Mutating an antibody Fv against an archaeal PadR-family protein

The target is an archaeal protein containing the N-terminal domain of a PadR transcription regulator.

Target sequence: MVKNHLDLIILRLLKSKPRWGYEVNLEIRDRFKVYLSAGTLYPLLHSMEEKGYLQAVWEAEGGRGRKVYRITPRGEEFLTAGARAAEEFLRRIQYEAEIGPFQQKHV

Starting Fv: VH: QVQLVQSGAEVKKPGASVKVSCKASGYTFTNYDMHWVRQAPGQGLEWMGRIVPFNGDAKYAPRLQDRVTMTRDTSTSTVYMELSSLRSEDTAVYYCAREDYWSVAYWGQGTTVTVSS VL: DVVMTQSPLSLPVTLGQPASISCKSSQSLEASDGDYFLNWFQQRPGQSPRRLIYWADDRDSGVPDRFSGSGSGTDFTLKISRVEAEDVGVYYCMQSLQDPHTFGQGTRLEIK

Computed backbone of the complex, before any changes:
Amino acid sequence: MVKNHLDLIILRLLKSKPRWGYEVNLEIRDRFKVYLSAGTLYPLLHSMEEKGYLQAVWEAEGGRGRKVYRITPRGEEFLTAGARAAEEFLRRIQYEAEIGPFQQKHV
Amino acid sequence: QVQLVQSGAEVKKPGASVKVSCKASGYTFTNYDMHWVRQAPGQGLEWMGRIVPFNGDAKYAPRLQDRVTMTRDTSTSTVYMELSSLRSEDTAVYYCAREDYWSVAYWGQGTTVTVSS
Amino acid sequence: DVVMTQSPLSLPVTLGQPASISCKSSQSLEASDGDYFLNWFQQRPGQSPRRLIYWADDRDSGVPDRFSGSGSGTDFTLKISRVEAEDVGVYYCMQSLQDPHTFGQGTRLEIK
Repeated sequence: MVKNHLDLIILRLLKSKPRWGYEVNLEIRDRFKVYLSAGTLYPLLHSMEEKGYLQAVWEAEGGRGRKVYRITPRGEEFLTAGARAAEEFLRRIQYEAEIGPFQQKHV
Repeated sequence: QVQLVQSGAEVKKPGASVKVSCKASGYTFTNYDMHWVRQAPGQGLEWMGRIVPFNGDAKYAPRLQDRVTMTRDTSTSTVYMELSSLRSEDTAVYYCAREDYWSVAYWGQGTTVTVSS
Repeated sequence: DVVMTQSPLSLPVTLGQPASISCKSSQSLEASDGDYFLNWFQQRPGQSPRRLIYWADDRDSGVPDRFSGSGSGTDFTLKISRVEAEDVGVYYCMQSLQDPHTFGQGTRLEIK
């Protein structure tokens, strides 16, 4: 499940603050206990940048330059839409559970 | 103060198996992959595979995939590497090494495995 | 498998002089964001390997600043600006972009 929604997870992490690719990996590992190799994560980050959801900028951090990713306005729109879709899905599951047989009677 | 302490030297006959242990301390064991790398006498380094200690998932180098198994015991913070059907060319020093920055940074002291007839 | 080729395989140097080790990969080591997954290790006689450089040019904690990494694509270099007696050993490059991770053959650094 977590792997099927990695793009939304990455956008949520980057909305809280900009992060370099290894930091994204560490947060996913820490929060979701999912281990990503560089060969898995970086193609996904590249794809998201091509779609305009992320922007990569070289920044000095601790005296060394690093490529840092941040969410874009288009990425925030995608994240908002994905979050609403997930809430709607959960709401429908709960609604179906609460009104099951009675709903069938009204059809 | 990451430390990786490996089990002692082993002498084996061809066809046997060996199981090397690597006990980790000084960090949260389940948060970092553990790799195994070996070095035949007078030769270079060969990556054997890695294990995810949290769930036990492992990935092996294709040349060794049929003979190597990696496991862990989270209660003792220990990773194991077992190599079966030993041959003389498996004589080597076997290292565990903890992942950091998608690389390997903290190395055990090495375990010498000698395979002789 | 990505083949890593080091040169020279034997590198005698005079104390205080610079040294340079080349590592070439059979495929690009570039991640899509411009990082290179090329690592350098030092193995002193009788010791376990020690990481010097990760991601082509990032020096590990505690590694002297006389060590530096550079390169891009398939061509990478480890430089030692002034060789010291403690630098004797074998140096390995390793790629960590693709599985299996693969090492170069090693470069033996010796003091003349």

The starting design has no reliably predicted position on the target. All structures and binding outcomes here come from computation, not measurement. Numbering is sequential along each chain. Binder residues are labelled heavy or light, and numbered residues without either label belong to the target. Each variant is compared with the parent sequence, meaning the best design so far.

1. Light Asp33Glu + light Phe37Met changes two CDR-L1 residues whose starting contacts cannot be assigned. The variant is predicted to bind better and becomes the parent sequence. The methionine rests on Ala38, while the glutamate just reaches Lys67. A flexible side chain may fit against that helix more easily than a ring, but either mutation could be responsible.

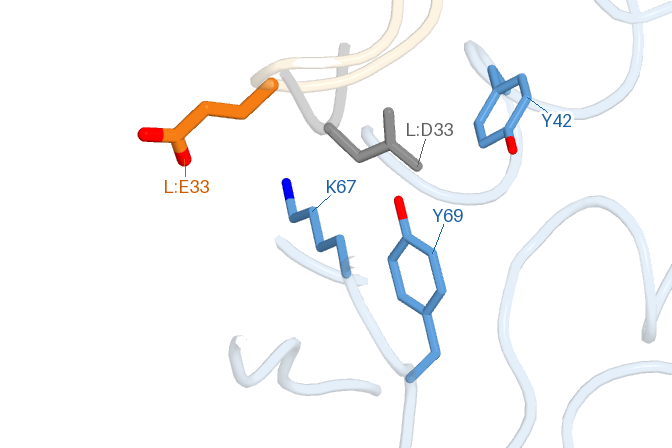
Light Asp33Glu near target Tyr42, Lys67 and Tyr69, with the old side chain gray, the new one orange and target residues blue. In every panel, a dashed line is a polar contact in that particular model; some don't hold up in repeat predictions, and the text doesn't count them.

2. Heavy Asn31Ile + heavy Trp102Ile replaces an asparagine with a backbone hydrogen bond to Arg29 and a CDR-H3 tryptophan nestled among Tyr22, Asn25, Ser37, Ala38, Leu41 and Tyr42. The tryptophan also hydrogen-bonds to the Leu36 backbone. Predicted binding is far worse, with no dependable pose. Isoleucine has neither the indole's broad face nor its NH, a likely cause, though the other mutation may contribute.

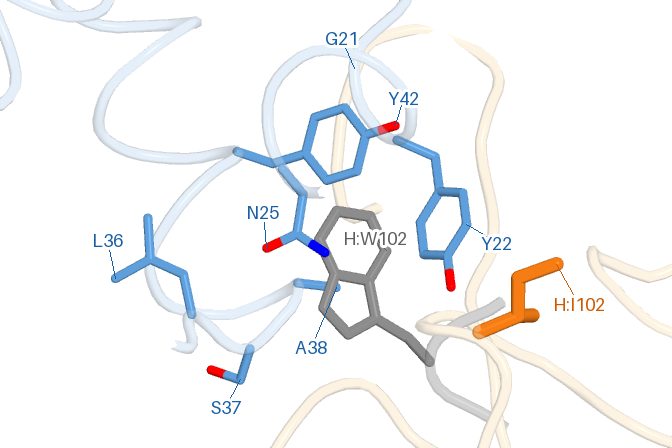
Heavy Trp102Ile, laid onto the parent's pose, among target residues including Tyr22, Leu36 and Tyr42.

3. In heavy Phe54Tyr + heavy Tyr101Phe, the original CDR-H2 phenylalanine touches Lys33 and Tyr35. The original CDR-H3 tyrosine lies against Trp20 and Tyr22, with a backbone hydrogen bond to the latter. This variant is predicted to bind about as well, so the parent stays. The new rings keep the Lys33 and Tyr22 contacts but give up Tyr35 and Trp20, and heavy Glu99 loses its hydrogen bond to Tyr22. Those contacts seem dispensable here.

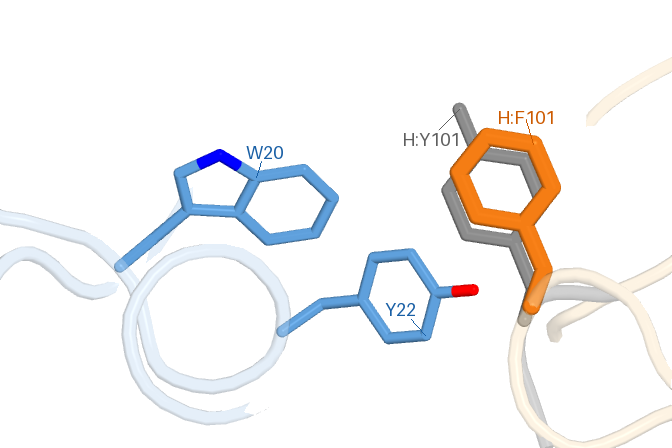
Heavy Tyr101Phe beside target Trp20 and Tyr22.

4. Heavy Tyr101His + light Gln98His changes the same tyrosine on Trp20 and Tyr22, plus a CDR-L3 glutamine with no consistent target contact. The pair is predicted to bind better and is carried forward. Heavy His101 retains the packing and backbone bond with Tyr22, light His98 finds no steady partner, and heavy Glu99 loses its bonds to Tyr22 and Arg29. The contacts do not explain the gain.

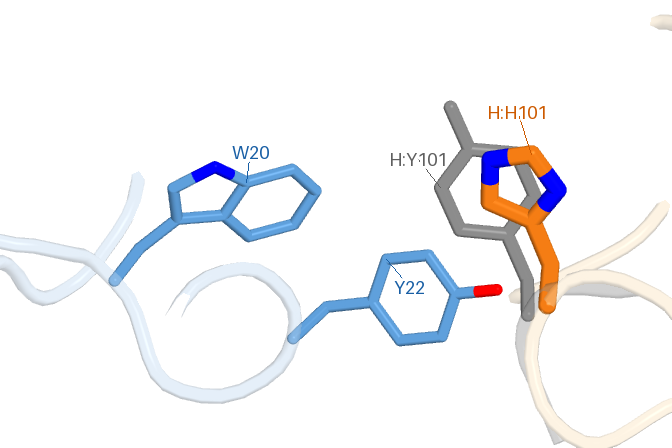
Heavy Tyr101His beside target Trp20 and Tyr22.

5. Next comes heavy Asp100Met + heavy His101Trp + heavy Trp102Phe + light Gly34Asp. The aspartate grazes Tyr22, the histidine leans on it, the tryptophan fills its site between helices, and the glycine has a backbone hydrogen bond to Arg64. The variant is predicted to bind far worse and cannot be placed reliably. Phenylalanine may be too small for the tryptophan site and cannot bond to Leu36, although four simultaneous mutations obscure the cause.

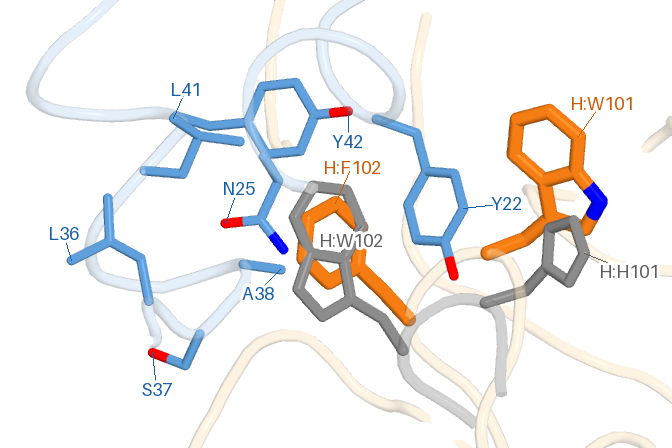
Heavy Trp102Phe and heavy His101Trp with target residues including Tyr22, Leu36 and Tyr42.

6. Heavy Phe54Asp + light Asp57Val replaces the ring on Lys33 and Tyr35 and a CDR-L2 aspartate salt-bridged to Arg64. Predicted binding is essentially unchanged, and the parent is kept. The new aspartate touches and hydrogen-bonds to Tyr35, while the valine and light Asp58 lie against Arg64. These contacts may offset the lost ones.

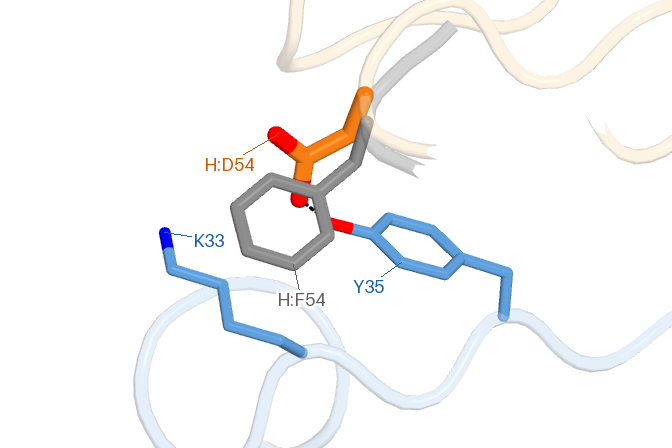
Heavy Phe54Asp near target Lys33 and Tyr35.

7. Heavy Val52Ile + light Gly34Glu enlarges a CDR-H2 valine on Tyr35 and the glycine bonded to Arg64. This combination is predicted to bind worse. The isoleucine still meets Tyr35, and the glutamate reaches Trp58 but loses the backbone bond. Heavy Glu99 regains its bonds and light Glu33 forms a salt bridge with Lys67, so extra polar contacts are no guarantee. The lost bond or the isoleucine's bulk may be the cost.

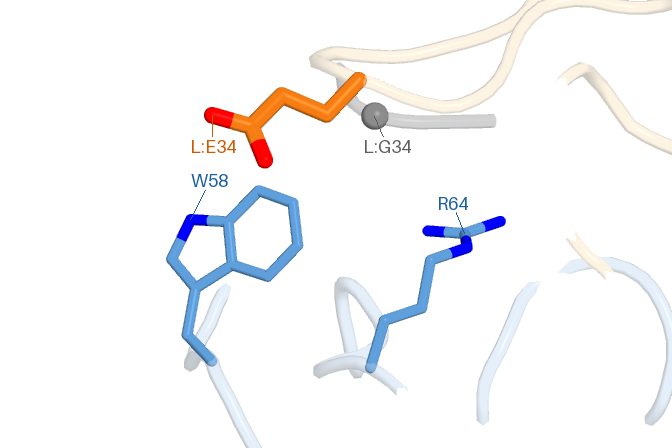
Light Gly34Glu near target Trp58 and Arg64.

8. Heavy Asp33Leu + light Gly34Glu changes the same glycine along with a CDR-H1 aspartate that skims Tyr35. The prediction is about level with the parent sequence, which stays. Leucine settles against Tyr35 as heavy Phe54 leaves it, perhaps an even trade. The glutamate contacts Trp58 and this time keeps the backbone bond to Arg64.

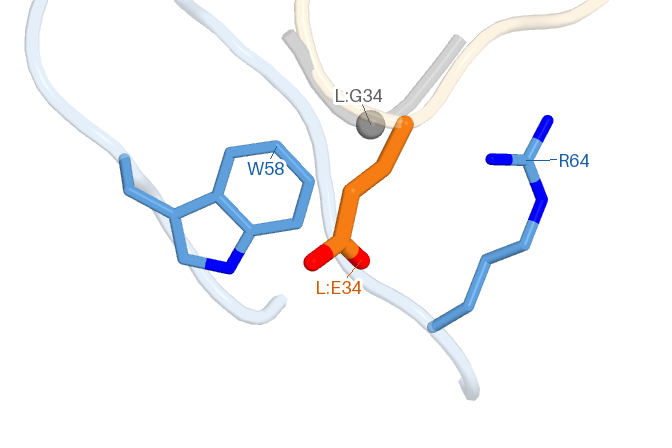
Light Gly34Glu with target Trp58 and Arg64.

9. Light Gly34Glu + light Asp57Ser alters two partners of Arg64, one bonded through the backbone and one by a salt bridge. The variant is predicted to bind much the same and is not adopted. The glutamate adds Trp58 packing with the backbone bond intact, whereas the serine only brushes Arg64. Gain and loss may cancel.

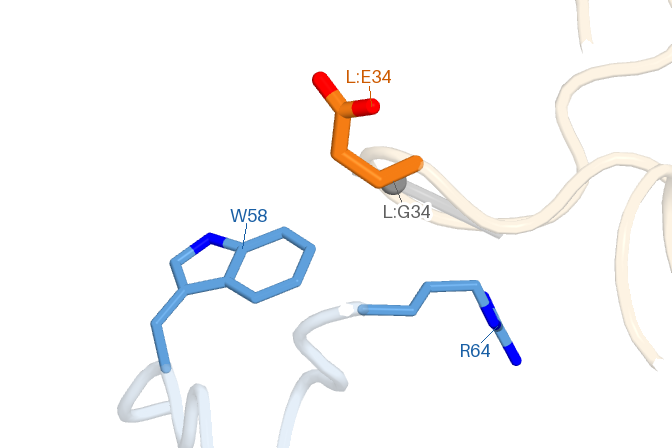
Target Trp58 and Arg64 around light Gly34Glu.

10. Heavy Ala58Thr + heavy His101Lys involves a CDR-H2 alanine without a steady target partner and the histidine on Tyr22. Predicted binding hardly moves, leaving the parent in place. The threonine adds no lasting contact, the lysine preserves both interactions with Tyr22, and heavy Trp102 picks up Gly21. A bond made through the backbone probably helps heavy position 101 tolerate different side chains.

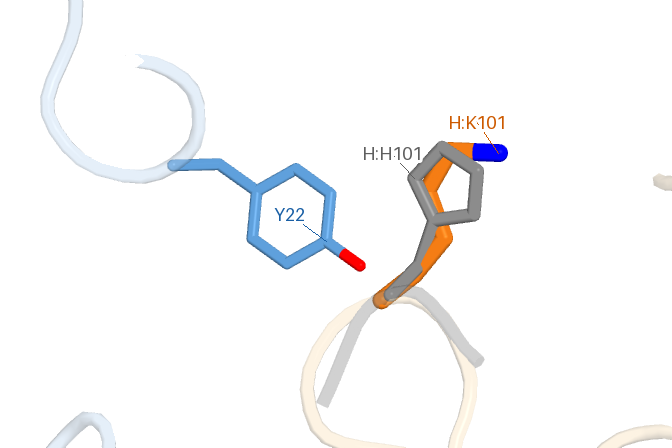
Heavy His101Lys beside target Tyr22.

11. Heavy Phe54Gln + heavy Trp102Leu + light Glu33Met + light Gly34Asp replaces the ring on Lys33 and Tyr35, the tryptophan between helices, a glutamate on Trp58 and Lys67, and the glycine bonded to Arg64. Binding is predicted to be far worse, and no credible pose emerges. Loss of the tryptophan, shared with variants 2 and 5, is the leading suspect.

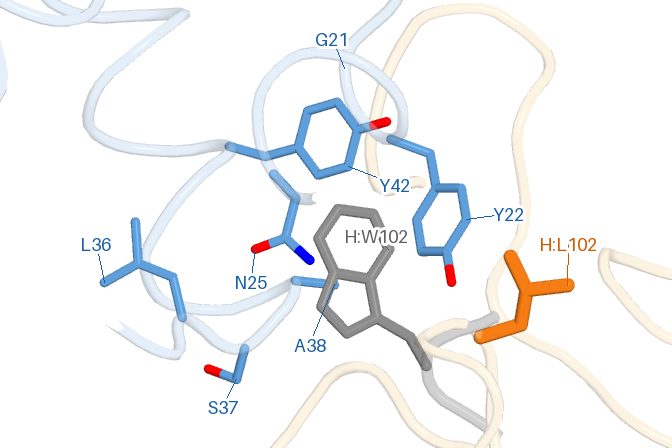
Heavy Trp102Leu, laid onto the parent's pose, among target residues including Tyr22, Leu36 and Tyr42.

12. Heavy Asp33Leu + heavy Val104Leu + light Gly34Glu + light Asp57Ser combines the mutations of variants 8 and 9, at Tyr35 and Arg64, with one at a CDR-H3 valine lacking steady target contact. It is predicted to bind better and becomes the parent sequence. Heavy Leu33 takes over from heavy Phe54 on Tyr35, light Glu34 meets Trp58 and keeps the Arg64 backbone bond, and light Ser57 grazes Arg64. Heavy Leu104 has no steady contact either. It might support the loop, or the other mutations may help only in combination.

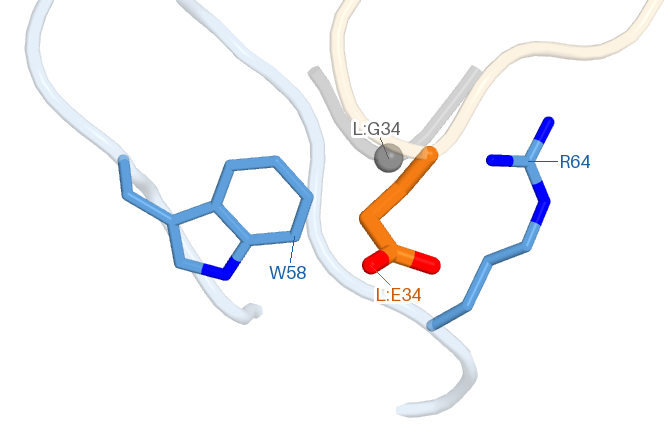
Light Gly34Glu alongside target Trp58 and Arg64.

13. Heavy His101Pro + light Glu33Asp + light Glu34Gln + light Asp58Tyr changes the histidine on Tyr22, both glutamates on Trp58, and a CDR-L2 aspartate salt-bridged to Arg64. The result is far worse predicted binding. Proline touches Tyr22 but, having no backbone NH, loses the hydrogen bond. The shorter light Asp33 scarcely reaches Trp58 or Lys67, while the glutamine preserves its predecessor's contacts. The tyrosine lies against Arg64, which loses its salt bridges to light positions 35 and 58. Several losses probably add up.

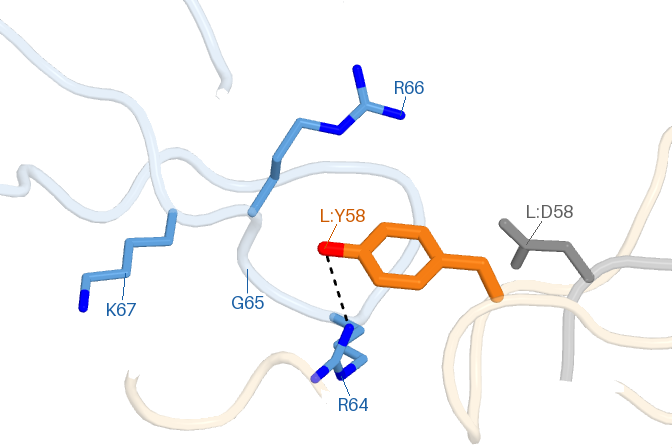
Light Asp58Tyr near target Arg64, Gly65, Arg66 and Lys67.

14. Heavy His101Tyr + heavy Leu104Val + light Glu33Asp + light Glu34Gly restores starting residues in place of the histidine on Tyr22, the noncontacting leucine and the glutamates on Trp58. This variant is predicted to bind far worse. The tyrosine recovers Trp20, the aspartate pairs with Lys67, and light Ser57 hydrogen-bonds to Arg64, but the glycine only skims Trp58 and Arg64. Reduced Trp58 packing is a plausible cause, possibly alongside changes within CDR-H3.

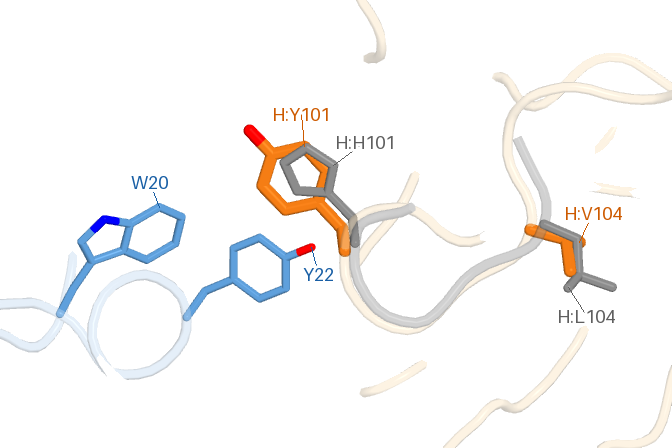
Heavy His101Tyr and heavy Leu104Val with target Trp20 and Tyr22.

15. In heavy Tyr32Arg + light Ser32Asn + light Asp58Ser + light Leu97Val, the old tyrosine brushes Arg29 and Tyr35, the serine touches Tyr42, the aspartate pairs with Arg64, and the leucine rests on Ala38. Predicted binding is worse. The asparagine keeps Tyr42, but the arginine sits against the like-charged Arg29, the new serine and valine lose steady contact, and light Glu34 loses its backbone bond. Repulsion and lost contacts probably outweigh new bonds from light Glu33 to Lys67 and light Ser57 to Arg64.

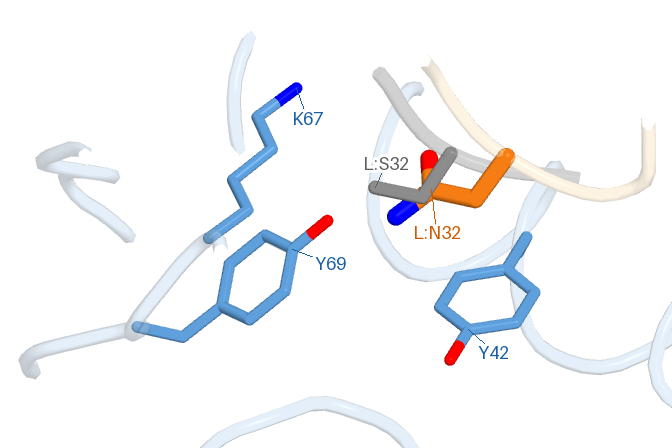
Light Ser32Asn near target Tyr42, Lys67 and Tyr69.

16. Heavy Phe54Gly + heavy His101Lys + light Glu34Gly + light Ser57Asp changes the ring on Lys33, the histidine on Tyr22, the glutamate on Trp58 and Arg64, and the serine near Arg64. The variant is predicted to bind far worse. The lysine holds Tyr22 and the aspartate restores a salt bridge to Arg64, but neither glycine keeps a consistent contact. Since the lysine and aspartate are tolerated in earlier designs, the glycines are the likelier cause, through lost packing or looser loops.

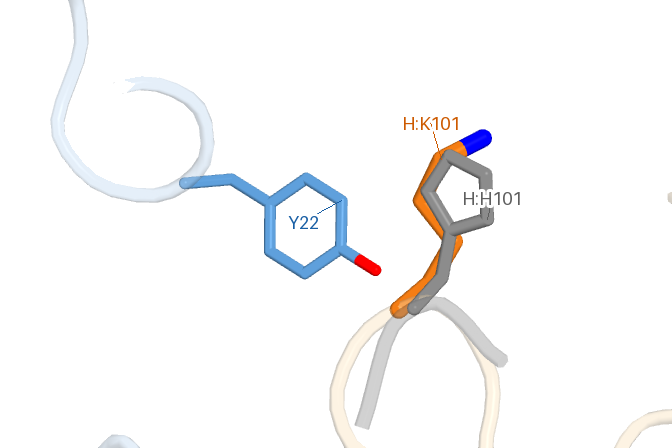
Heavy His101Lys next to target Tyr22.

The best design overall is variant 12: VH: QVQLVQSGAEVKKPGASVKVSCKASGYTFTNYLMHWVRQAPGQGLEWMGRIVPFNGDAKYAPRLQDRVTMTRDTSTSTVYMELSSLRSEDTAVYYCAREDHWSLAYWGQGTTVTVSS VL: DVVMTQSPLSLPVTLGQPASISCKSSQSLEASEEDYMLNWFQQRPGQSPRRLIYWASDRDSGVPDRFSGSGSGTDFTLKISRVEAEDVGVYYCMQSLHDPHTFGQGTRLEIK

It carries heavy Asp33Leu + Tyr101His + Val104Leu and light Asp33Glu + Gly34Glu + Phe37Met + Asp57Ser + Gln98His. It is predicted to bind far better than the start, with moderate confidence in the modelled interface.

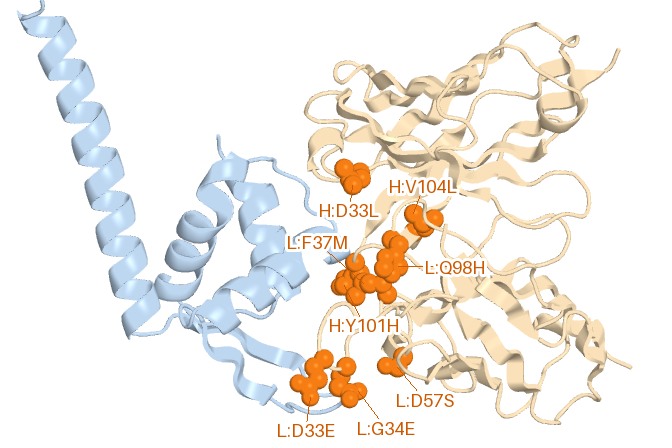
The final complex, with the target pale blue, the binder pale orange and side chains that differ from the start as orange spheres.

The predictions favor a tryptophan at heavy 102, packed among Tyr22, Ala38 and Tyr42 and bonded to the Leu36 backbone. Every variant replacing it loses a reliable pose, though none changes it alone. Heavy 101 accepts several side chains that preserve the backbone bond to Tyr22. Nonpolar residues suit the surroundings: heavy Leu33 and heavy Val52 on Tyr35, heavy Phe54 on Lys33, light Trp55 on Trp20 and Tyr22, and light Met37 and light Leu97 on Ala38.

The models also favor glutamates at light 33 and 34, long enough to reach Trp58, although adding the second does not help in every background. Acidic residues suit the target's arginines, with light Asp35 and light Asp58 at Arg64 and heavy Glu99 at Arg29, while the acid at light 57 appears optional. Judging from combined mutations, avoid shrinking heavy 102, proline at heavy 101, positive charge beside Arg29, and stripping away the packing on Trp58 or the remaining acids around Arg64.